# An antibody against a Pseudomonas sulfate transporter

The surface this antibody covers runs from a helix, through a short loop, onto a strand, with further loops and a second helix nearby. It offers basic side chains, exposed backbone and hydrophobic patches. The target is a sulfate transporter from the Pseudomonas syringae group, possibly just one domain of it.

Target sequence: MPTPDDNQADATRVQIDGELTIYTVTELAARLLPQITGAARVEVDLSQVTEMDGAGLQLLAVIQREAGKTGTSLRMTGQSKAVTETFELCNPGVVL

Starting antibody Fv: VH: QVQLVESGGGVVRPGRSLRLSCAASGFSLSERDFNWVRQAPGKGLEWVAYIEPDGDEIYYRDSVKGRFTISRDDSKNTLYLQMNSLRTEDTAVYYCARAFDVEFLFGEVQATMHVWGLGTTVTVSS VL: DIVMTQSPLSLSVTPGEPASISCRSSQSLTLVDGFSSLDWYLQKPGHSPQLLIYLGSNRASGVPDRFSGSGSGTEYTLKISRVEAEDVGVYYCMQAHDPTPTFGQGTKLEIK

Folding the sequences together gives this model.
Amino acid sequence: MPTPDDNQADATRVQIDGELTIYTVTELAARLLPQITGAARVEVDLSQVTEMDGAGLQLLAVIQREAGKTGTSLRMTGQSKAVTETFELCNPGVVL
Amino acid sequence: QVQLVESGGGVVRPGRSLRLSCAASGFSLSERDFNWVRQAPGKGLEWVAYIEPDGDEIYYRDSVKGRFTISRDDSKNTLYLQMNSLRTEDTAVYYCARAFDVEFLFGEVQATMHVWGLGTTVTVSS
Amino acid sequence: DIVMTQSPLSLSVTPGEPASISCRSSQSLTLVDGFSSLDWYLQKPGHSPQLLIYLGSNRASGVPDRFSGSGSGTEYTLKISRVEAEDVGVYYCMQAHDPTPTFGQGTKLEIK
């Protein structure tokens, strides 16, 4: 198969639906991290996240770190109320 | 192998023009950000210009606005810097650099330069 | 423009000893979500710059773990836990907080 190794997903969108929590981060990581590797640009849509905790925040930080390792531009967009409230709880004094 | 190679440098008198090229190999320009950074002899690094994918946003340092034009031709996998009205203070080694940015919720980080070119020397003297 | 100020400007280190380089910015580089838009670069003699640390504290791919970045707000530090001969060169901090990035003056690291 003469497929060029140019990471054709030059720009990739992914969406996280539902829970972004200690109960889901392992399965989400398994799905999301491979999509970041080698892409030029990734957008992660958080608008449909219904529930989030500190483990979810740590997964987002891991995604950011891994994007930087491959030189992948990363944008996290469309934050839901659950995401905003979790961020404010874990980072008192930040106004969203 | 990911590589950036600049060319087009030379010695010119003040007021003249040069066009620098930056050829990419091992990757496509598509969806990637680029900078030009320069380094005067014996001095530190100085950012010059920035271009987003498809040329959607372009920024310049104040001292080069109106004189320099950054552009890209994705079909030729090449980045350019057109330098007009050159001054002696533009004398430097010019690097192109591939950048990435991270926008995490409420902030922007721009111009983190992961891949750097080899540099091309521009000398502007009377 | 955000002014970046490095200290010291020159550093001479015995191999195997630690080194520390400071970088101060004229305004905060910490975003409201806690990230720091601060990079560290190394330019080895005769070479192009290379990325060492991005977003304040993350090591770029292939950078040894003896390099670490820390700090927040207006004060940042690059540490080398055990300096090796290959670490010689000029270290630059750079802010990426606004669309006009600016570099520090550079810190030259030499081996005694």
């Amino acid at each position: 198969m003469p497929t060029p190794d140019d990471n054709q997903a030059d720009a990739t969108r992914v969406q996280i639906d539902g829970e972004l929590t200690i109960y889901t981060v392992t399965e989400l990581a398994a799905r999301l991290l491979p999509q970041i590797t080698g892409a030029a640009r990734v957008e992660v849509d958080l608008s449909q996240v219904t529930e989030m905790d500190g483990a979810g925040l740590q997964l987002l930080a891991v995604i950011q770190r891994e994007a930087g390792k491959t030189g992948t531009s990363l944008r996290m967009t469309g934050q839901s109320k659950a995401v905003t409230e979790t961020f404010e709880l874990c980072n008192p004094g930040v106004v969203l | 192998q990911v590589q950036l190679v600049e060319s087009g440098g030379g010695v010119v008198r003040p007021g003249r023009s040069l066009r620098l090229s930056c050829a990419a190999s091992g990757f496509s320009l598509s969806e990637r950000d680029f900078n030009w950074v320069r380094q005067a002899p014996g001095k530190g690094l100085e950012w010059v210009a920035y271009i987003e994918p498809d040329g959607d946003e372009i920024y310049y340092r104040d001292s080069v606005k109106g004189r320099f034009t950054i552009s890209r031709d994705d079909s030729k996998n090449t980045l350019y810097l057109q330098m007009n009205s050159l001054r002696t203070e533009d004398t430097a080694v010019y690097y192109c650099a591939r950048a990435f940015d991270v926008e995490f919720l409420f902030g922007e980080v721009q111009a983190t330069m992961h891949v750097w070119g080899l540099g091309t020397t521009v000398t502007v003297s009377s | 423009d955000i002014v970046m100020t490095q200290s010291p400007l020159s550093l001479s280190v015995t191999p195997g000893e630690p080194a520390s380089i400071s970088c101060r910015s004229s305004q905060s580089l910490t975003l409201v979500d806690g990230f720091s838009s601060l990079d560290w670069y190394l330019q080895k003699p005769g070479h192009s710059p290379q990325l060492l640390i991005y977003l304040g504290s993350n090591r770029a791919s292939g950078v040894p773990d003896r390099f670490s970045g820390s700090g927040s707000g207006t004060e940042y530090t690059l540490k080398i836990s055990r300096v090796e001969a290959e670490d010689v060169g000029v270290y630059y901090c750079m802010q990426a907080h606004d669309p006009t990035p600016t570099f520090g003056q550079g810190t030259k690291l030499e081996i005694k």

Numbering is sequential along each chain and follows no antibody scheme. All structures and binding outcomes here are computed predictions, untested by experiment.

## Trial 1

Problem: Light-chain framework Tyr54 rests on target Gly68 and hydrogen-bonds to the backbone of Arg65 and Lys69. What does Tyr54→Asn do to affinity?

Solution: Nothing meaningful; predicted affinity holds steady. Asparagine still touches target Gly68 and bonds to its backbone, which may compensate for the lost ring. The starting design remains the current lead.

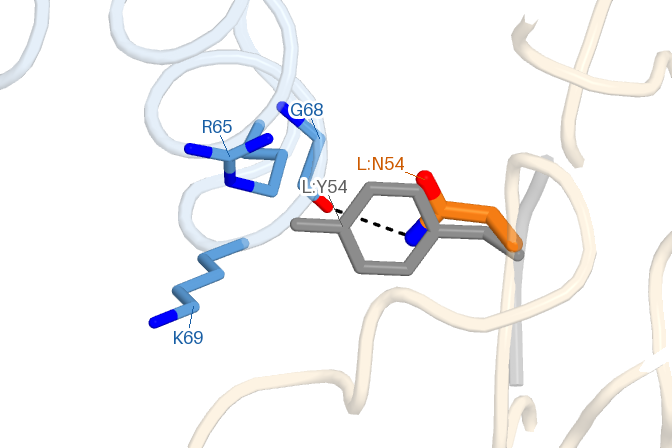
Light-chain Tyr54→Asn, with the old side chain gray, the new one orange, and target Arg65, Gly68 and Lys69 blue. In every panel, a dashed line is a polar contact in that particular model; the discussion ignores those that don't recur across predictions.

## Trial 2

Problem: Heavy-chain Glu31 in CDR-H1 touches target Asp10 and Ala11 and salt-bridges to Arg41. Light-chain Val32 in CDR-L1 meets target Val94. Does the Glu31→Ile/Val32→Leu variant retain, exceed or fall short of the current lead's binding?

Solution: It is predicted to retain it. Isoleucine touches target Ala40 and bonds to Arg41 through its own backbone, while leucine adds target Phe87. These gains may offset the lost salt bridge. Neither mutation is kept.

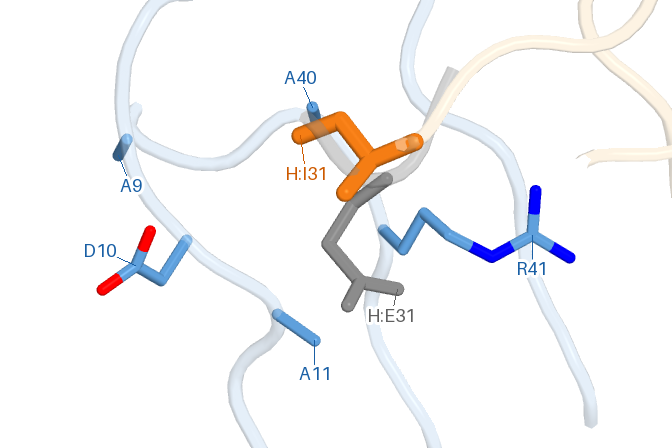
Heavy-chain Glu31→Ile beside target Asp10, Ala11, Ala40 and Arg41.

## Trial 3

Problem: Heavy-chain Pro53 in CDR-H2 grazes target Arg41, and heavy-chain Val102 in CDR-H3 contacts target Gln64 and Leu74. Should we expect Pro53→Tyr/Val102→Leu to leave binding intact, or change it?

Solution: Change it, for the better, in the prediction. Tyrosine lies against target Arg41, and leucine covers Gln64, Ala67 and Gly68 on the target helix. Fuller packing at either site probably outweighs a lost salt bridge between heavy-chain Asp101 and target Arg41. This becomes the current lead.

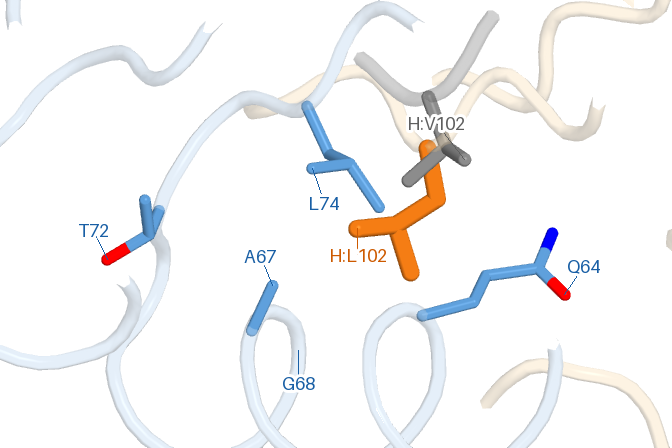
Heavy-chain Val102→Leu beside target Gln64, Ala67, Gly68 and Leu74.

## Trial 4

Problem: Heavy-chain Leu105 in CDR-H3 sits among target Leu60, Met76 and Phe87, its backbone bonding to Gln79. Light-chain Leu55 in CDR-L2 touches target Gln64. How would Leu105→Arg/Leu55→Pro change the interaction?

Solution: It would greatly weaken it, as modelled, and both mutations are dropped. Arginine only brushes target Met76, proline has no stable contact, and the antibody shifts, stripping heavy-chain Phe106 of its packing. A charge in a hydrophobic patch could be responsible, as could proline distorting its loop.

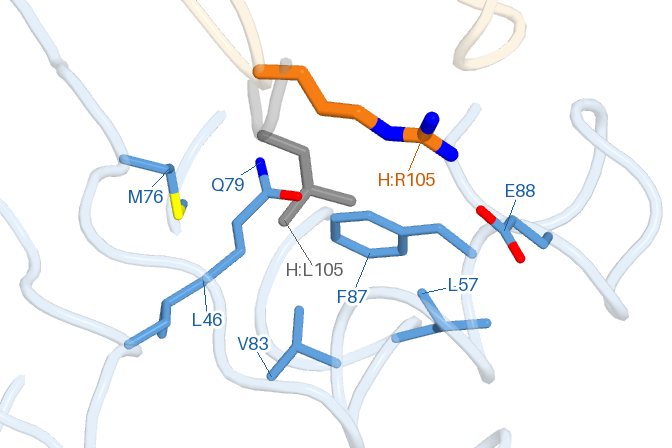
Heavy-chain Leu105→Arg with target Met76, Gln79 and Phe87.

## Trial 5

Problem: Heavy-chain Asp33 in CDR-H1 salt-bridges to target Arg41, while light-chain Asp33 in CDR-L1 hydrogen-bonds to target Gln64. Is binding impaired by heavy-chain Asp33→Phe/light-chain Asp33→Asn?

Solution: Yes, predicted binding is severely impaired. The antibody docks differently, with phenylalanine finding no lasting partner and asparagine skimming target Gln58. A bulky ring may fit poorly at this polar site, although the two effects cannot be separated. The current lead stands.

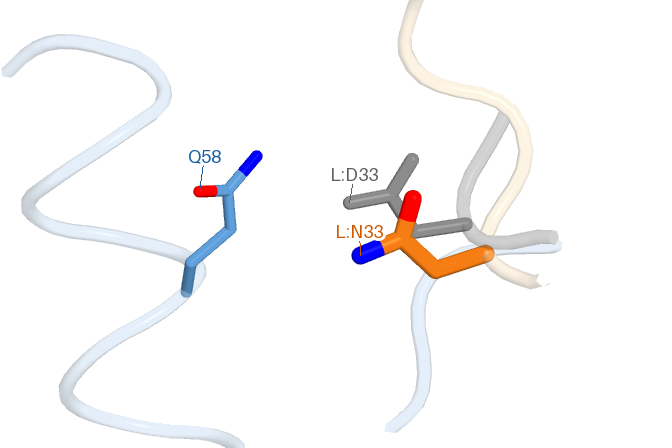
Light-chain Asp33→Asn near target Gln58, with the old binder superimposed on the new pose.

## Trial 6

Problem: Heavy-chain Asp33 pairs with target Arg41, and heavy-chain Phe100 in CDR-H3 covers target Gly68, Gly71 and Ser73. Will the target be bound less tightly after Asp33→Gln/Phe100→Leu?

Solution: No, about equally tightly, by prediction. Glutamine hydrogen-bonds to target Ser73, and leucine covers the ring's former partners plus target Thr72. Apparently this salt bridge and this ring can both be replaced. Neither mutation is carried forward.

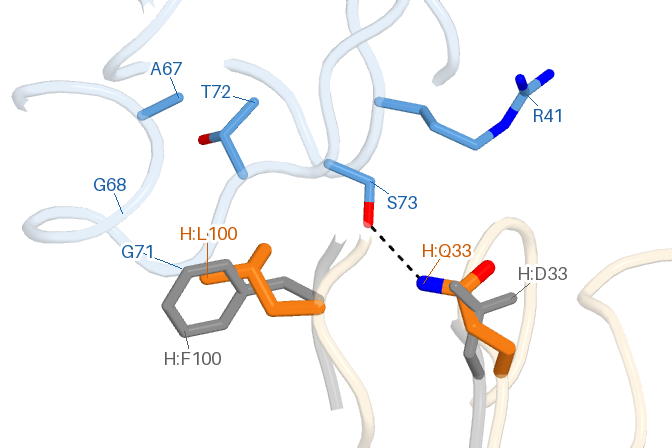
Heavy-chain Asp33→Gln/Phe100→Leu with target Arg41, Gly68, Gly71 and Ser73.

## Trial 7

Problem: Heavy-chain Ser30 in CDR-H1 has no consistent target contact in the current lead. What does Ser30→Met do to affinity?

Solution: Computed affinity hardly moves. Methionine just reaches target Ala9, probably burying too little surface to matter. Serine stays.

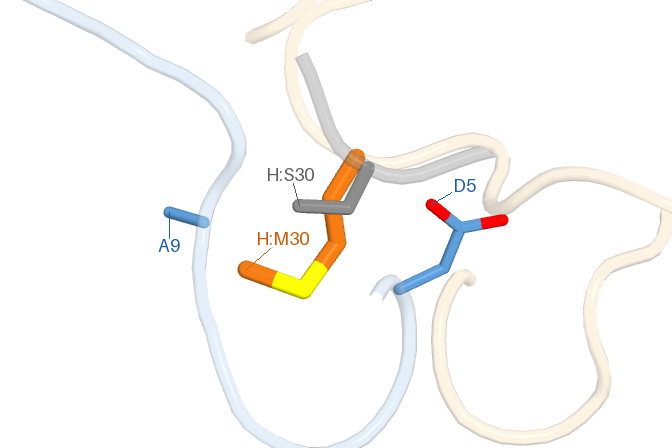
Heavy-chain Ser30→Met near target Asp5 and Ala9.

## Trial 8

Problem: Heavy-chain Phe106 in CDR-H3 contacts target Gln79, Phe87 and Leu96, and light-chain Val32 also meets target Phe87. Does Phe106→Tyr/Val32→Tyr retain, exceed or fall short of the current lead's binding?

Solution: It retains it, as computed. Heavy-chain Tyr106 touches target Phe87, Val94 and Leu96, while light-chain Tyr32 stays on target Phe87. Covering much the same hydrophobic patch seems to add nothing, and the current lead is unchanged.

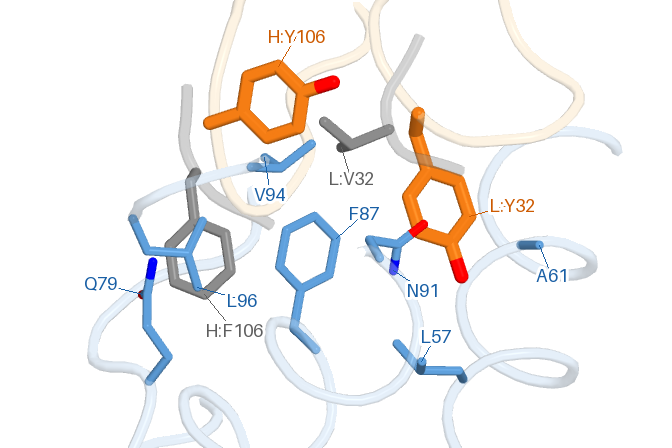
Heavy-chain Phe106→Tyr/light-chain Val32→Tyr with target Gln79, Phe87, Val94 and Leu96.

## Trial 9

Problem: Light-chain Asn58 in CDR-L2 leans on target Arg65. Should we expect Asn58→Glu to leave binding intact, or change it?

Solution: Expect a change for the better. Glutamate still lies against target Arg65. Elsewhere, backbone hydrogen bonds appear from heavy-chain Glu103 to target Met76 and from light-chain Arg59 to target Lys69. The glutamate shows no salt bridge in this structure, but its negative charge plausibly suits the basic helix. The mutation joins the current lead.

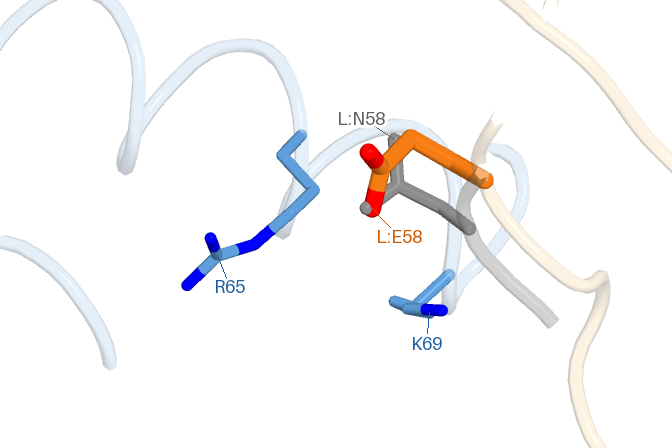
Light-chain Asn58→Glu beside target Arg65 and Lys69.

## Trial 10

Problem: Heavy-chain Asp101 in CDR-H3 bonds through its backbone to target Ser73 and Leu74. Light-chain Asp33 hydrogen-bonds to target Gln64. How would Asp101→Val/Asp33→Leu change the interaction?

Solution: It would strengthen it, according to the prediction. Valine preserves the backbone bonds, leucine settles onto target Leu60, Ala61 and Phe87, and light-chain Glu58 now salt-bridges to target Arg65 and Lys69. Matching a nonpolar side chain to a nonpolar patch is an attractive explanation, though neither mutation is tested alone. Both enter the current lead.

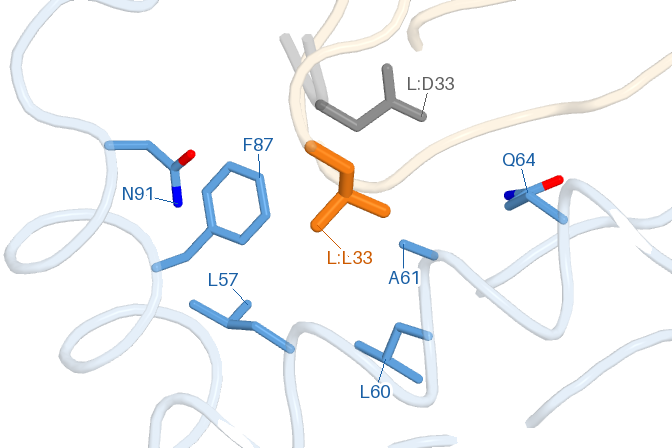
Light-chain Asp33→Leu with target Leu60, Ala61, Gln64 and Phe87.

## Trial 11

Problem: Heavy-chain Phe27 in CDR-H1 has no regular target partner, and light-chain Leu55 now only skims target Gln64 and Arg65. Is binding impaired by Phe27→Asn/Leu55→Asp?

Solution: Yes, modelled binding is impaired, so neither is kept. Asparagine grazes target Asn7, and aspartate makes no persistent contact. Heavy-chain Asp33 loses its salt bridge, but other contacts form, leaving no clear explanation. The original hydrophobic residues may help shape their loops.

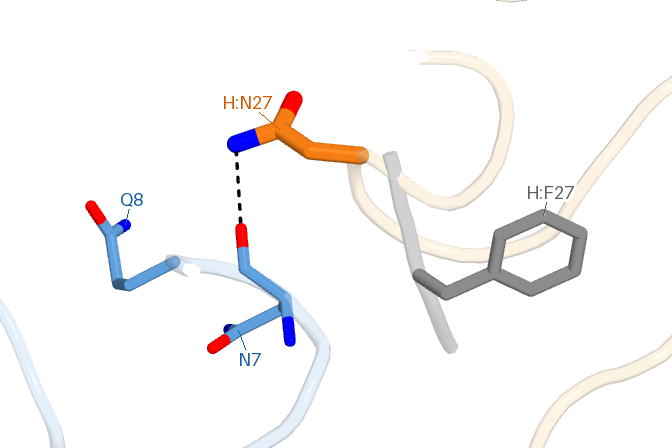
Heavy-chain Phe27→Asn near target Asn7 and Gln8, with the old binder superimposed on the new pose.

## Trial 12

Problem: Light-chain Leu33 covers target Leu60, Ala61 and Phe87, while light-chain Glu58 pairs with target Arg65 and Lys69. Will the target be bound less tightly after Leu33→Val/Glu58→Arg?

Solution: Yes, far less tightly, in the prediction. The shorter valine reaches only target Phe87. Arginine hydrogen-bonds to target Gln64 but forfeits the salt bridges and brings positive charge beside target Arg65. Repulsion and thinner packing may both contribute. The current lead holds.

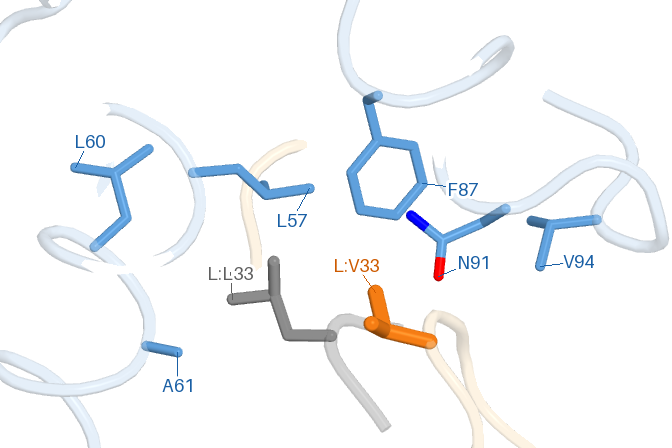
Light-chain Leu33→Val with target Leu60, Ala61 and Phe87.

## Trial 13

Problem: Heavy-chain Arg32 in CDR-H1 touches target Ala40 and bonds to the Gly71 backbone. Light-chain Ser61 in CDR-L2 brushes target Lys69. What does Arg32→Ile/Ser61→Asn do to affinity?

Solution: Predicted affinity stays level. Isoleucine makes glancing contact with target Ala40 and Arg41, as asparagine does with target Lys69. The original arginine's hydrogen bond therefore looks dispensable. Neither mutation is adopted.

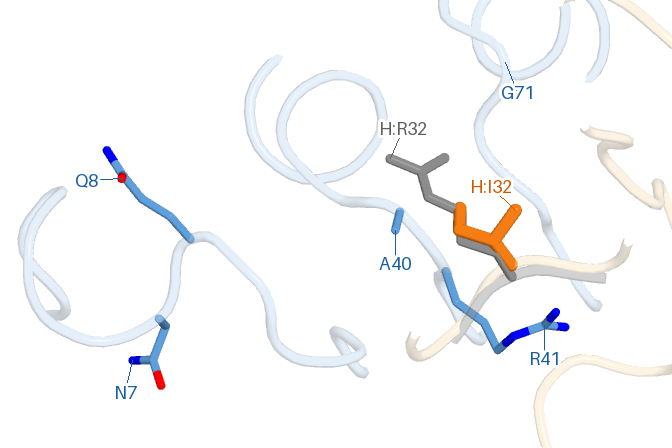
Heavy-chain Arg32→Ile near target Ala40, Arg41 and Gly71.

## Trial 14

Problem: Heavy-chain Gly26 in CDR-H1 lacks a stable target contact. Light-chain Tyr54 lies over target Gly68 and Lys69, bonding to the helix backbone. Does Gly26→Arg/Tyr54→Val retain, exceed or fall short of the current lead's binding?

Solution: It is predicted to fall short, and is set aside. Arginine scarcely meets target Asp6, valine keeps only target Gly68, and light-chain Glu58 and Arg59 lose their bonds to target Lys69. Since asparagine is tolerated here in trial 1, valine's lack of a hydrogen-bonding side chain may matter, although replacing glycine could also hurt.

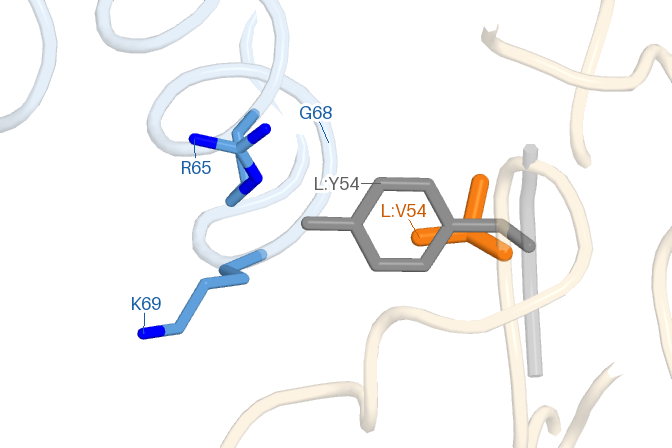
Light-chain Tyr54→Val beside target Arg65, Gly68 and Lys69.

## Trial 15

Problem: Heavy-chain Phe100 rests on target Gly68 and Gly71, where the helix gives way to a loop. Should we expect Phe100→Lys to leave binding intact, or change it?

Solution: Expect a large change for the worse. Lysine touches both glycines and even bonds to the target Gly68 backbone, yet light-chain Glu58 and Arg59 lose their bonds to target Lys69. With leucine tolerated in trial 6, the likely trouble is burying positive charge near an already basic helix. Phenylalanine stays.

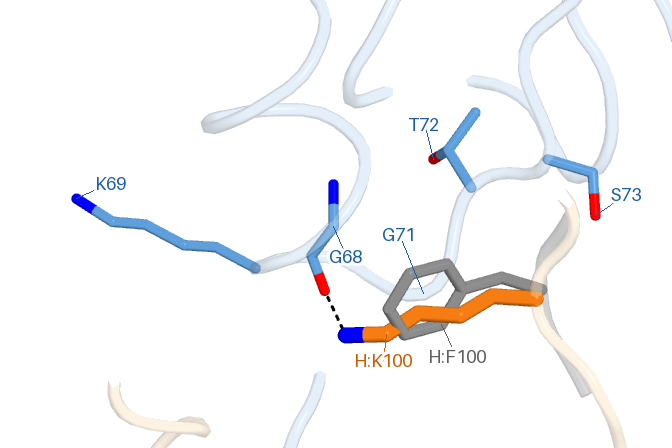
Heavy-chain Phe100→Lys with target Gly68, Lys69 and Gly71.

## Trial 16

Problem: Heavy-chain Arg32 contacts target Ala40 and the Gly71 backbone, and heavy-chain Phe100 covers target Gly68 and Gly71. How would Arg32→Phe/Phe100→Trp change the interaction?

Solution: It would sharply weaken it, as computed. Phenylalanine keeps target Ala40, and tryptophan adds target Ala67 and Thr72. However, heavy-chain Glu31 loses its salt bridge to target Arg41, as does light-chain Glu58 to target Lys69. Either new ring may crowd its neighbours. Both mutations are discarded.

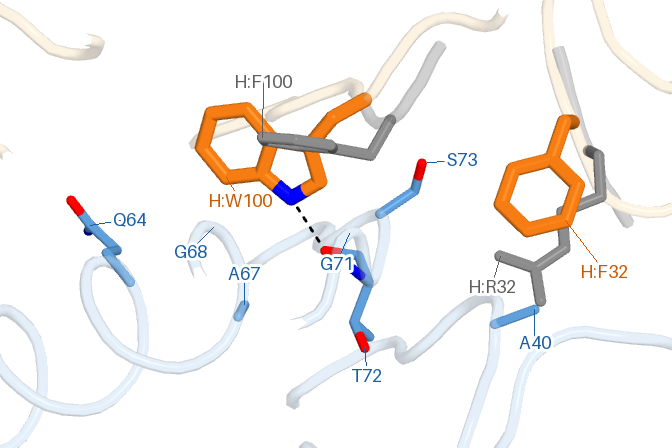
Heavy-chain Arg32→Phe/Phe100→Trp with target Ala40, Ala67, Gly68, Gly71 and Thr72.

## Trial 17

Problem: Light-chain Val32 sits against target Phe87. Is binding impaired by Val32→Ser?

Solution: No, predicted binding is preserved. Serine still touches target Phe87. With leucine and tyrosine also tolerated in paired mutations, this position seems undemanding about size and polarity. The current lead keeps valine.

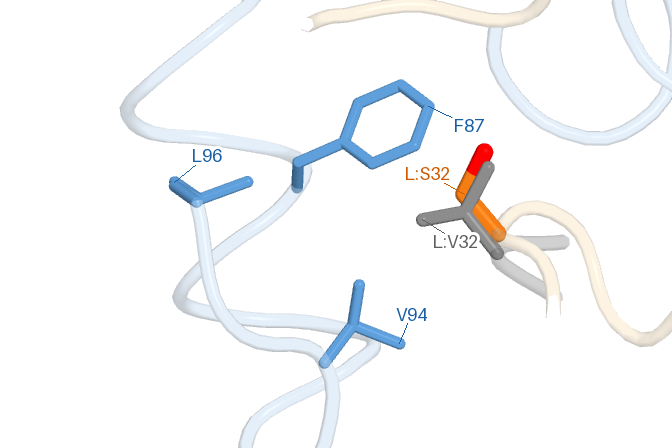
Light-chain Val32→Ser near target Phe87, Val94 and Leu96.

## What the target wants

The best design is that of trial 10, predicted to bind far better than the start, with a confidently modelled interface. It carries heavy-chain Pro53→Tyr/Asp101→Val/Val102→Leu and light-chain Asp33→Leu/Asn58→Glu.

Final sequence: VH: QVQLVESGGGVVRPGRSLRLSCAASGFSLSERDFNWVRQAPGKGLEWVAYIEYDGDEIYYRDSVKGRFTISRDDSKNTLYLQMNSLRTEDTAVYYCARAFVLEFLFGEVQATMHVWGLGTTVTVSS VL: DIVMTQSPLSLSVTPGEPASISCRSSQSLTLVLGFSSLDWYLQKPGHSPQLLIYLGSERASGVPDRFSGSGSGTEYTLKISRVEAEDVGVYYCMQAHDPTPTFGQGTKLEIK

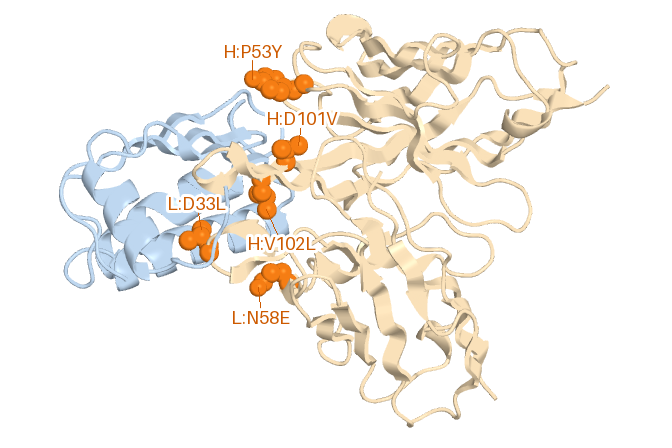
The final complex, with the target pale blue, the binder pale orange and side chains that differ from the start as orange spheres.

The predictions favor a CDR-H3 that pairs its backbone with the target strand, joining heavy-chain positions 101 and 103 to target Leu74 and Met76. They also favor hydrophobic cover around target Phe87, supplied by heavy-chain Leu105 and Phe106 and light-chain Leu33. Near target Arg41, the preferred design combines heavy-chain Tyr53 with acidic heavy-chain Glu31 and Asp33, although each acid appears replaceable.

Along the target's basic helix, the predictions favor glutamate at light-chain 58, the only gain traced to a single mutation. A hydrogen-bonding side chain seems to suit light-chain 54, and phenylalanine or leucine suits heavy-chain 100.

They argue most directly against lysine at heavy-chain 100. Paired mutations also caution, less certainly, against arginine at light-chain 58 or heavy-chain 105, new or larger rings at heavy-chain 32, 33 and 100, shortening light-chain Leu33, and proline or aspartate at light-chain 55.